How can a small protein cover a patch of oily side chains without stranding the charged and polar groups around it? That is the problem posed by this site on a GspH/FimT family pseudopilin from Pseudomonas aeruginosa, where strands bearing leucines, isoleucines and phenylalanines run alongside arginines and loops. Every structure and outcome here comes from computation, with nothing measured in the laboratory.

Target sequence: MRCCSTLAAKPCPRGARSAQALKDKDWGKGLSIGVLASGSIAAPLRKHDGFRAATLTAKEKSAVEHLTFTANGTLVPPTERTFAICQNGKTDGGRVLSISQAGRIQLEPSSKAPQSCY

Starting minibinder: PSEEEREIEIAARALDRALRRRGLSRSSRRAVIRDLRRGSPAAREVLRALRRARRRGESPERAIDRFLRRNPAVSLYFAFIGIEGAFEDDD

Structure prediction before any mutation:
């Protein structure tokens, strides 16, 4: 994917959007959405301040700090991502949030508990 | 009802269906719809997408679903709002 040059007459494609965990790689402590530059999102399009309940965690399997999507909505790199949403560190009663390589976000059925709270 | 209120209701119905297809429970979807009705900045993006789609003759349902597919970061934001709502009553 190529950004427009200063000499290009055509508009630069709207840049890839990123989501970044704000603290401790726990997305339940907050996340930002915006354009990632130099390792951070300086002017977030949206910010979620985290779960109100301190007992809830949302950790991603590979412990990434950010996720980036192309302008077409696909993940970079294009690999499936998995979040475990756990209450009190327990997999029982937890939920799985998955993101396909194409960027499709799915909250798995409640019957599918996470295998780890990461 | 005002034109803005009507647009919000159209958007709410379309967003509800799109989130249901993504696995959100009724309580989770309700939490996201409350965020939309409060006029959050994410809600403004949804409404702008709906208005653009109307000019193209696209149905609200297709417009909102396409918006979420093309903007997975926003979809993730809505998912996180909805996830917390699903756990608030589990104690």
């Amino acid at each position: 994917m190529r950004c427009c040059s200063t000499l290009a007459a055509k508009p630069c494609p709207r840049g890839a959007r990123s989501a970044q965990a704000l603290k401790d790689k726990d997305w339940g402590k907050g996340l930002s959405i915006g354009v990632l530059a130099s390792g951070s999102i300086a002017a977030p399009l949206r910010k979620h301040d985290g779960f109100r309940a301190a007992t809830l965690t949302a950790k991603e399997k590979s412990a990434v700090e950010h996720l980036t999507f192309t302008a077409n909505g696909t993940l970079v790199p294009p690999t499936e991502r998995t979040f475990a949403i756990c209450q009190n560190g327990k997999t029982d009663g937890g939920r799985v949030l998955s993101i396909s390589q194409a960027g499709r976000i799915q909250l798995e059925p409640s019957s599918k508990a996470p295998q780890s709270c990461y | 009802p005002s034109e803005e209120e009507r647009e919000i209701e159209i958007a709410a119905r379309a967003l509800d269906r799109a989130l249901r297809r993504r696995g959100l429970s009724r309580s989770s979807r309700r939490a996201v719809i409350r965020d939309l009705r409060r006029g959050s900045p994410a809600a403004r993006e949804v409404l702008r997408a709906l208005r653009r789609a109307r000019r193209r003759g696209e149905s609200p349902e297709r417009a909102i679903d396409r918006f979420l597919r093309r903007n997975p970061a926003v979809s993730l934001y809505f998912a996180f709002i909805g996830i917390e709502g699903a756990f608030e009553d589990d104690d």

The binder meets the site mainly through its fifth helix. Each mutant is made from, and compared with, the working design, meaning the best so far. All mutations are in the binder.

## Mutant 1

What does V46I/P72S do? It is predicted to boost binding and becomes the working design. Like proline, S72 lies against target F69, G73 and G103, but it adds hydrogen bonds to the backbone of those glycines. Binder position 46 makes no lasting contact either way, though D35 replaces E45 as the binder's salt-bridge partner for target R46. Neither mutation can be credited alone.

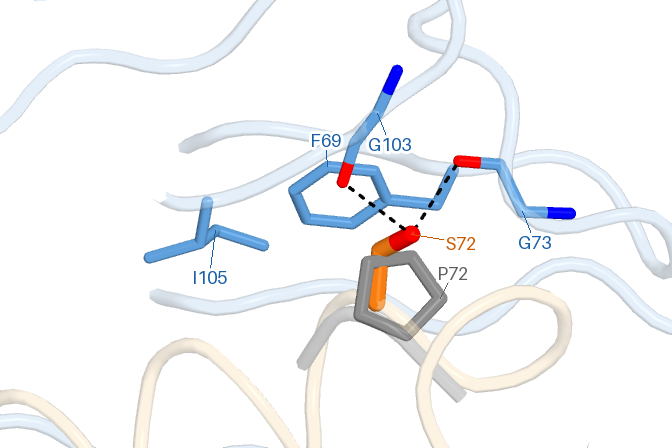
P72S, with the old side chain gray, the new one orange, and target F69, G73, G103 and I105 blue. The close-ups each come from a single predicted structure, whose polar contacts are dashed; the text follows the consensus of the predictions, so the two can differ.

## Mutant 2

How does N71Y/F80Y fare? Predicted binding is sharply diminished, and no reliable pose emerges. Binder N71 only grazes target R17, whereas F80 nestles among target W27, L31, F51, A58, F83 and L97. Burying a hydroxyl in that oily pocket is the likelier cost.

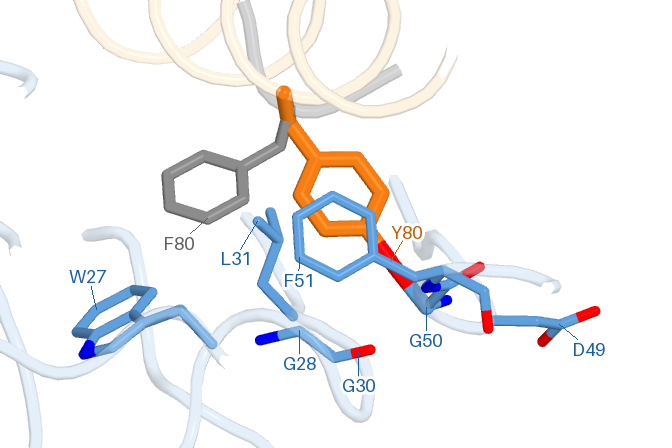
F80Y beside target W27, L31 and F51.

## Mutant 3

What follows from L76Y/F87Q? This pair is predicted to diminish binding greatly. Y76 reaches beyond leucine's partners, target I99 and I105, to A19, W27, L67, F83 and L97. At binder position 87, glutamine keeps target L56 but loses I85, G94 and R95. A crowded, buried tyrosine or the missing phenyl ring could outweigh the added contacts.

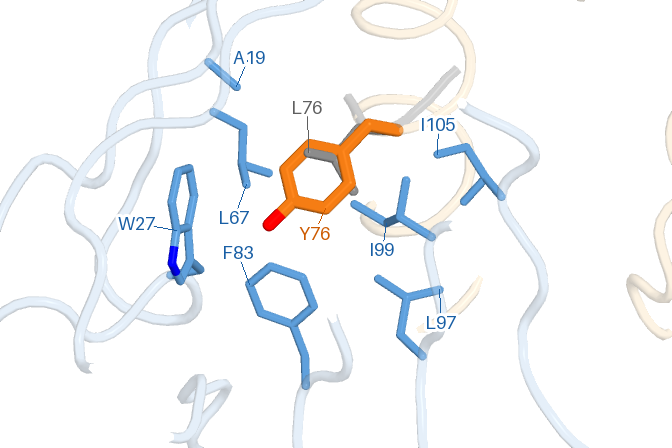
L76Y among target W27, L67, F83, L97, I99 and I105.

## Mutant 4

And N71W/Y77S? The prediction is greatly diminished binding, with no dependable placement. Binder Y77 covers target I33, R46 and H48 and hydrogen-bonds to R46, a span serine is probably too short to fill. A bulky tryptophan at binder loop position 71 may also interfere.

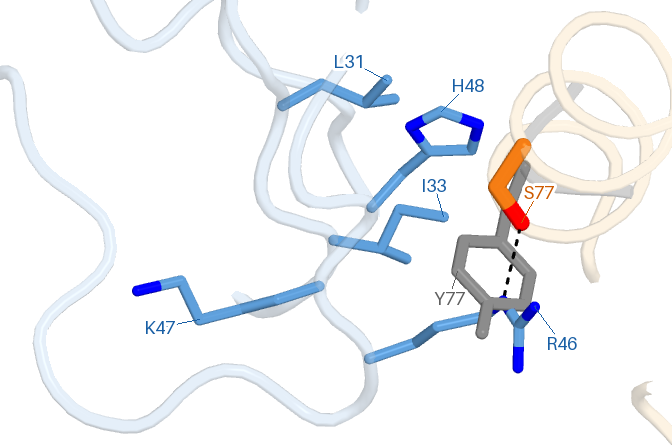
Y77S near target I33, R46 and H48.

## Mutant 5

What comes of A79I/E88R? A boost in binding is predicted, and both mutations are carried forward. Binder A79 only brushes target L97 and I105, while isoleucine settles against them, plausibly filling a hydrophobic gap. Binder E88 has no lasting partner, and R88 sits near the like charge of target R52, which offers no obvious advantage.

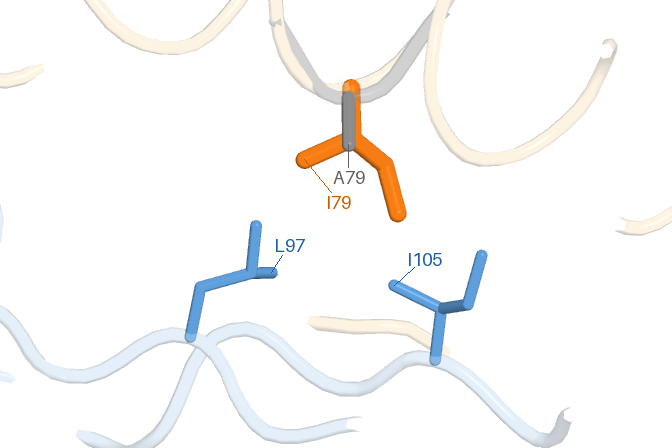
A79I with target L97 and I105.

## Mutant 6

Does S72P/I83L change anything? Predicted binding is about level, so the working design stays. Proline gives up serine's hydrogen bonds but still touches target F69 and G73, which cautions against crediting those bonds for the first gain. Binder L83 meets the same target residues as isoleucine: F51, I85 and L107.

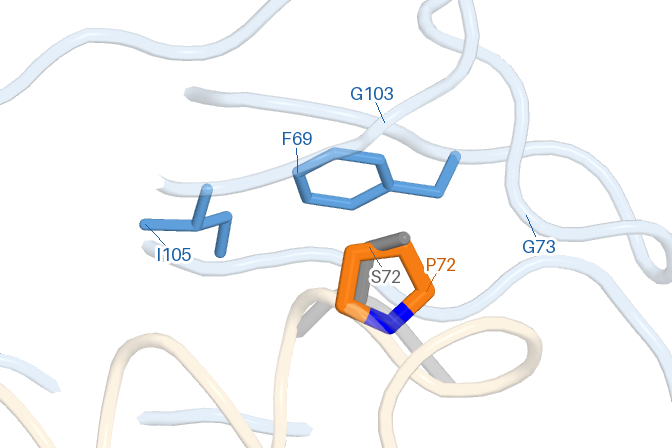
S72P beside target F69, G73 and G103.

## Mutant 7

Where does S72D/F80Y lead? It is predicted to diminish binding severely and yields no trustworthy pose. Tyrosine again replaces the binder's pocket phenylalanine, strengthening the suspicion against it. However, D72 could also be repelled by backbone carbonyls of the target glycines that serine bonds to.

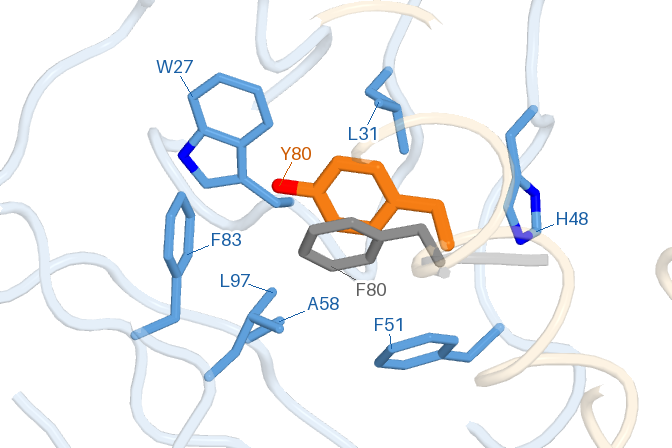
F80Y, with the mutant laid onto the earlier design's pose, among target W27, L31, F51, A58, F83 and L97.

## Mutant 8

What about A42G/A86M? Binding is predicted to hold steady, and neither mutation is kept. Binder position 42 goes from no lasting contact to skimming target R46. Where binder A86 grazes target R95, methionine reaches L107, but the binder's N71 and A73 lose hold of target R17.

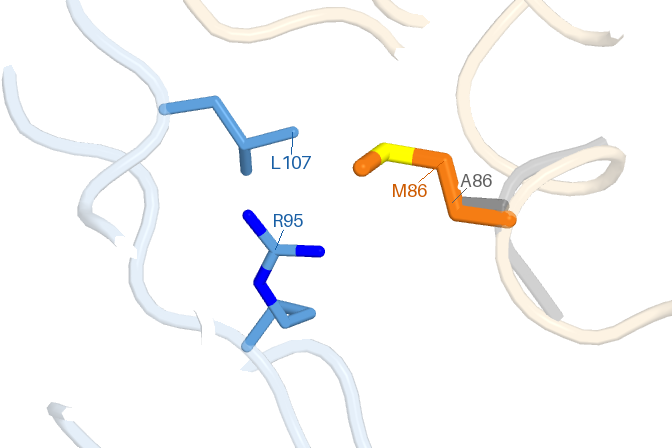
A86M near target R95 and L107.

## Mutant 9

How does R70K/A86F compare? It is predicted to diminish binding and is set aside. Lysine, like arginine, skims the target loop from T70 to G73, and binder F86 reaches target L107 as methionine does. The contacts do not explain the decline.

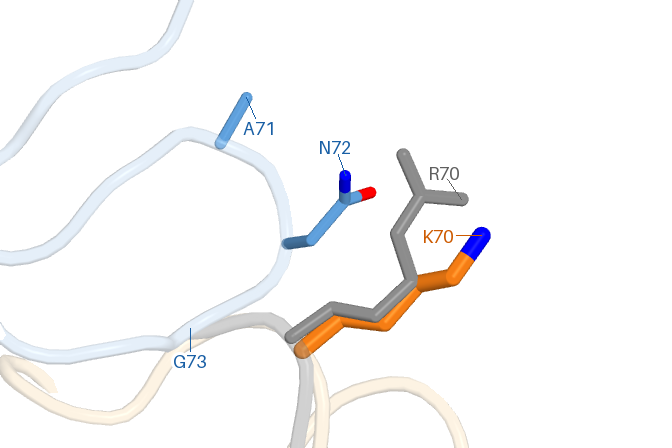
R70K beside target A71, N72 and G73.

## Mutant 10

What is the effect of R21Y/E84D? The pair is predicted to boost binding and joins the working design. Binder position 21, in the first helix, goes from slight contact with target Q106 to a hydrogen bond through its own backbone. The shorter D84 gives up target L56 and A53, keeps F51 and the bond to R52's backbone, and gains a hydrogen bond to H48. Either new bond might contribute.

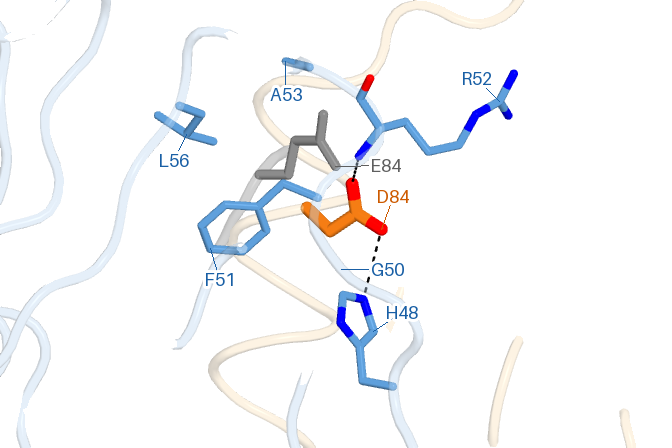
E84D among target H48, F51, R52, A53 and L56.

## Mutant 11

What happens with Y21R/I83G? Diminished binding is predicted, in a different pose, and the pair is dropped. Binder position 21 loses its bond to target Q106. G83 abandons target F51, I85 and L107 and merely grazes I33. Glycine probably leaves a hole and loosens the helix, although restoring R21 may cost something too.

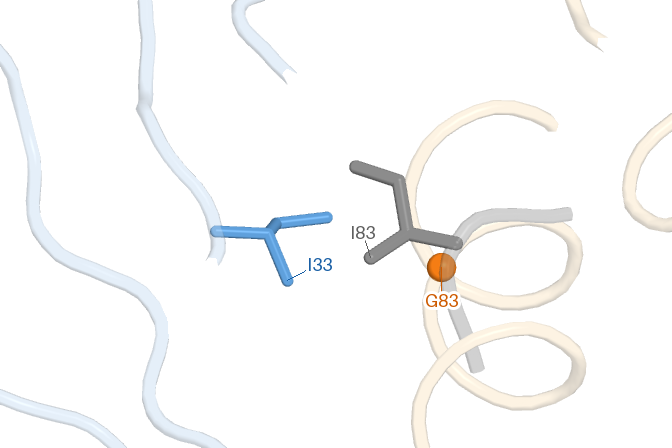
I83G near target I33, with the old binder laid onto the new pose.

## Mutant 12

Does E45P/D84E matter? Little change in binding is predicted, so the working design stands. Binder position 45 trades a salt bridge with target R17 for a light touch on R46. E84 loses the bond to target H48 but recovers L56 and A53, suggesting that either acid can serve here.

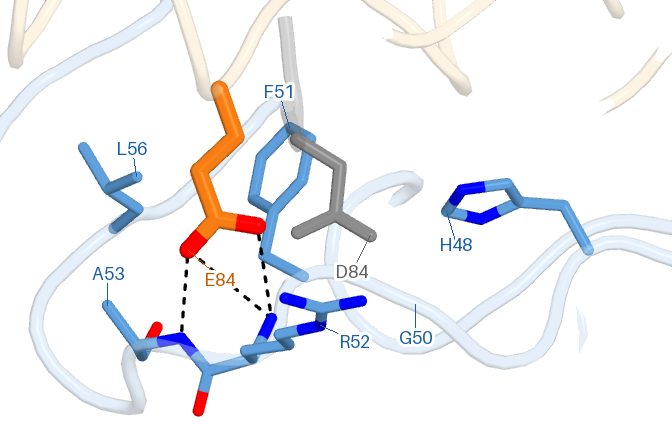
D84E with target H48, F51, R52, A53 and L56.

## Mutant 13

How does F80Q/I81Y turn out? Binding is predicted to be heavily diminished, and the binder finds no convincing position. Glutamine would bring a polar amide into the target's hydrophobic pocket, probably a poor substitute for a phenyl ring. Tyrosine might also be too large where binder I81 rests against target H48.

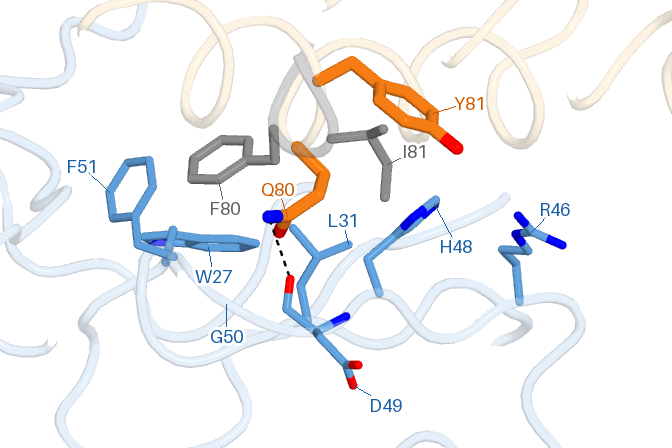
F80Q/I81Y near target W27, L31, H48 and F51.

## Mutant 14

What does S72Y/F80R bring? It is predicted to diminish binding drastically, and the pose shifts. Binder R80 leaves most of the pocket for target D49, G50 and F51, bonding to D49's backbone close to positively charged R52. Binder Y72 loses serine's hydrogen bonds and lies against target R17, I33 and F69. The pocket seems to reject charge, though bulk at binder position 72 could also displace the helix.

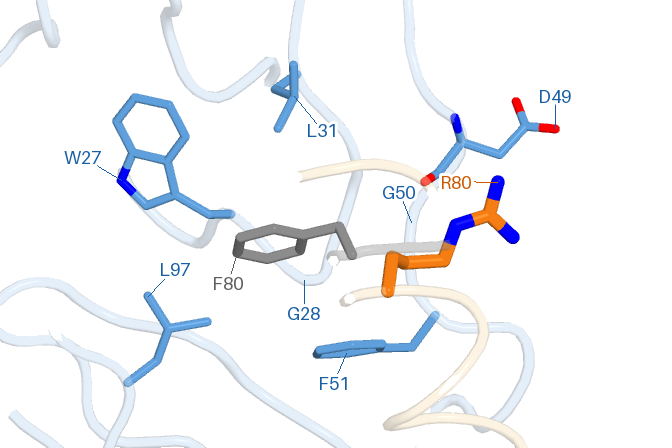
F80R with target W27, L31, D49, G50, F51 and L97.

## Mutant 15

What of A73V/F87Y? Predicted binding hardly moves, and neither is retained. Binder V73 adds target R17 and S18 to alanine's partners, I33 and F69. Binder Y87 keeps target L56 and adds target Q87. Losses elsewhere, including the binder's D35 salt bridge, may offset these gains.

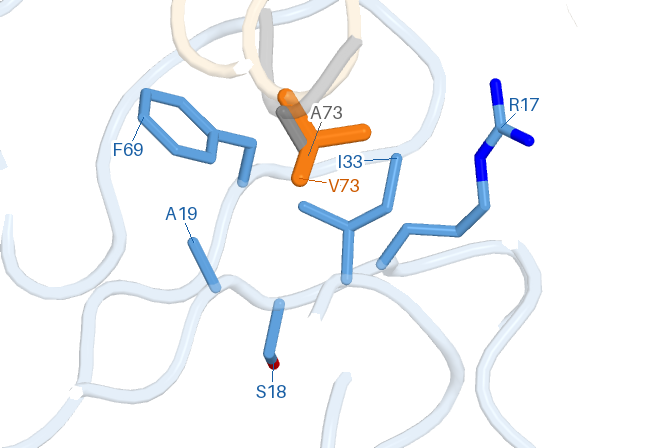
A73V beside target R17, S18, I33 and F69.

## Mutant 16

Does R38I/S75L make a difference? Binding is predicted to stay much the same, leaving the working design in place. Binder position 38 has no lasting target contact either way. L75 leans on target I105, which serine only brushes, but binder Y77 loses its bond to target R46 and I83 loses target L107.

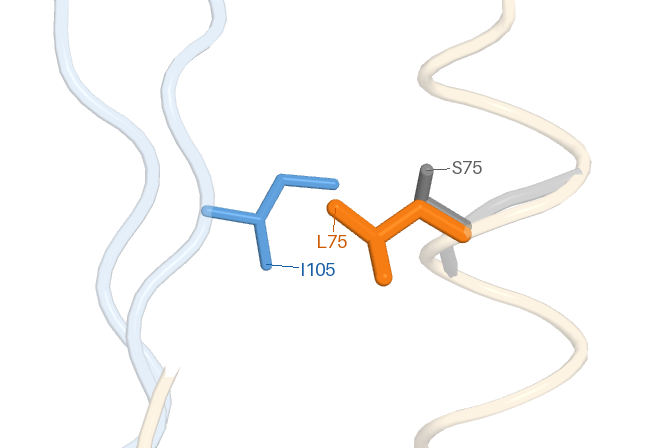
S75L next to target I105.

## Mutant 17

What results from Y21F/I83V? No real change in binding is predicted, and the pair is not adopted. Binder F21 loses the bond to target Q106, which therefore looks dispensable. V83 still meets target F51, I85 and L107, so a smaller hydrophobic side chain appears sufficient.

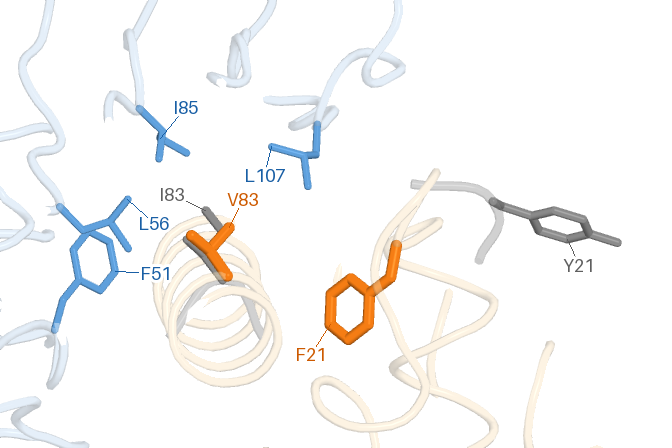
Y21F/I83V, with target F51, L56, I85 and L107.

## Mutant 18

How does G23A/R88E do? Predicted binding is essentially unchanged, so neither is kept. Binder position 23 goes from light contacts to a backbone hydrogen bond with target R95, while binder residues 21 and 22 lose their bonds to target Q106 and L107. Binder E88 turns repulsion from target R52 into a salt bridge. Since this reversal shows no clear cost, A79I looks the likelier source of mutant 5's gain.

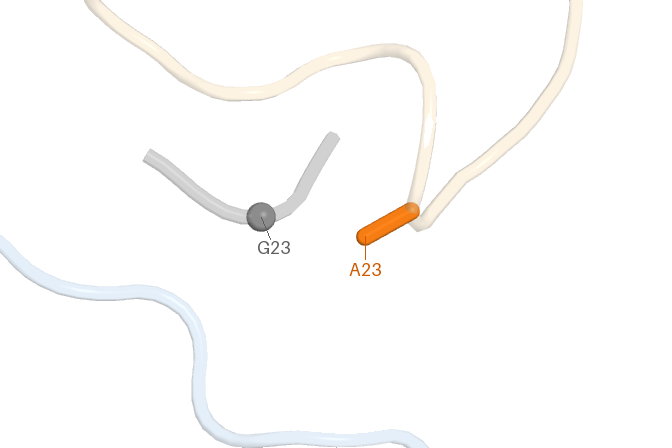
G23A, with the old binder laid onto the new pose and no target residue near enough to draw.

## What the target asks of a binder

The best design is mutant 10, carrying R21Y/V46I/P72S/A79I/E84D/E88R. It is predicted to bind far better than the starting design, with a confidently modelled interface.

Final sequence: PSEEEREIEIAARALDRALRYRGLSRSSRRAVIRDLRRGSPAAREILRALRRARRRGESPERAIDRFLRRNSAVSLYFIFIGIDGAFRDDD

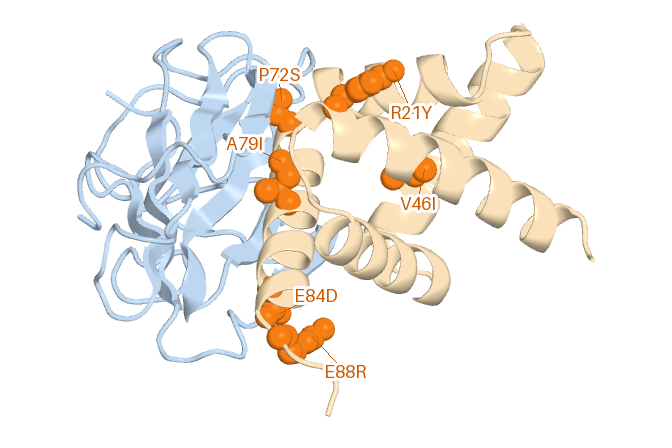
The final complex, with the target pale blue, the binder pale orange and side chains that differ from the start as orange spheres.

Because mutations come in pairs, individual preferences are inferences. The predictions favor a hydrophobic face on the binder's fifth helix, centered on F80 in the pocket of target W27, L31, F51, A58 and L97. Around it they favor leucine at binder position 76, isoleucine at 79 against target L97 and I105, and isoleucine, leucine or valine at 83 against target F51, I85 and L107. Aromatic rings suit binder position 77, over target I33, R46 and H48, and position 87, by target L56.

At the edges, they favor a compact serine or proline at binder position 72, against target F69 and G73, and either acid at 84, bonding to the backbone of target R52. The charge at binder position 88 and individual peripheral salt bridges seem to matter less.

Above all, the predictions argue against polar or charged replacements for binder F80, even tyrosine. Tyrosine at 76, glycine at 83, aspartate or tyrosine at 72, large aromatics at 71 and loss of the ring at 77 or 87 are also suspect. Extra contacts alone are no assurance of better predicted binding.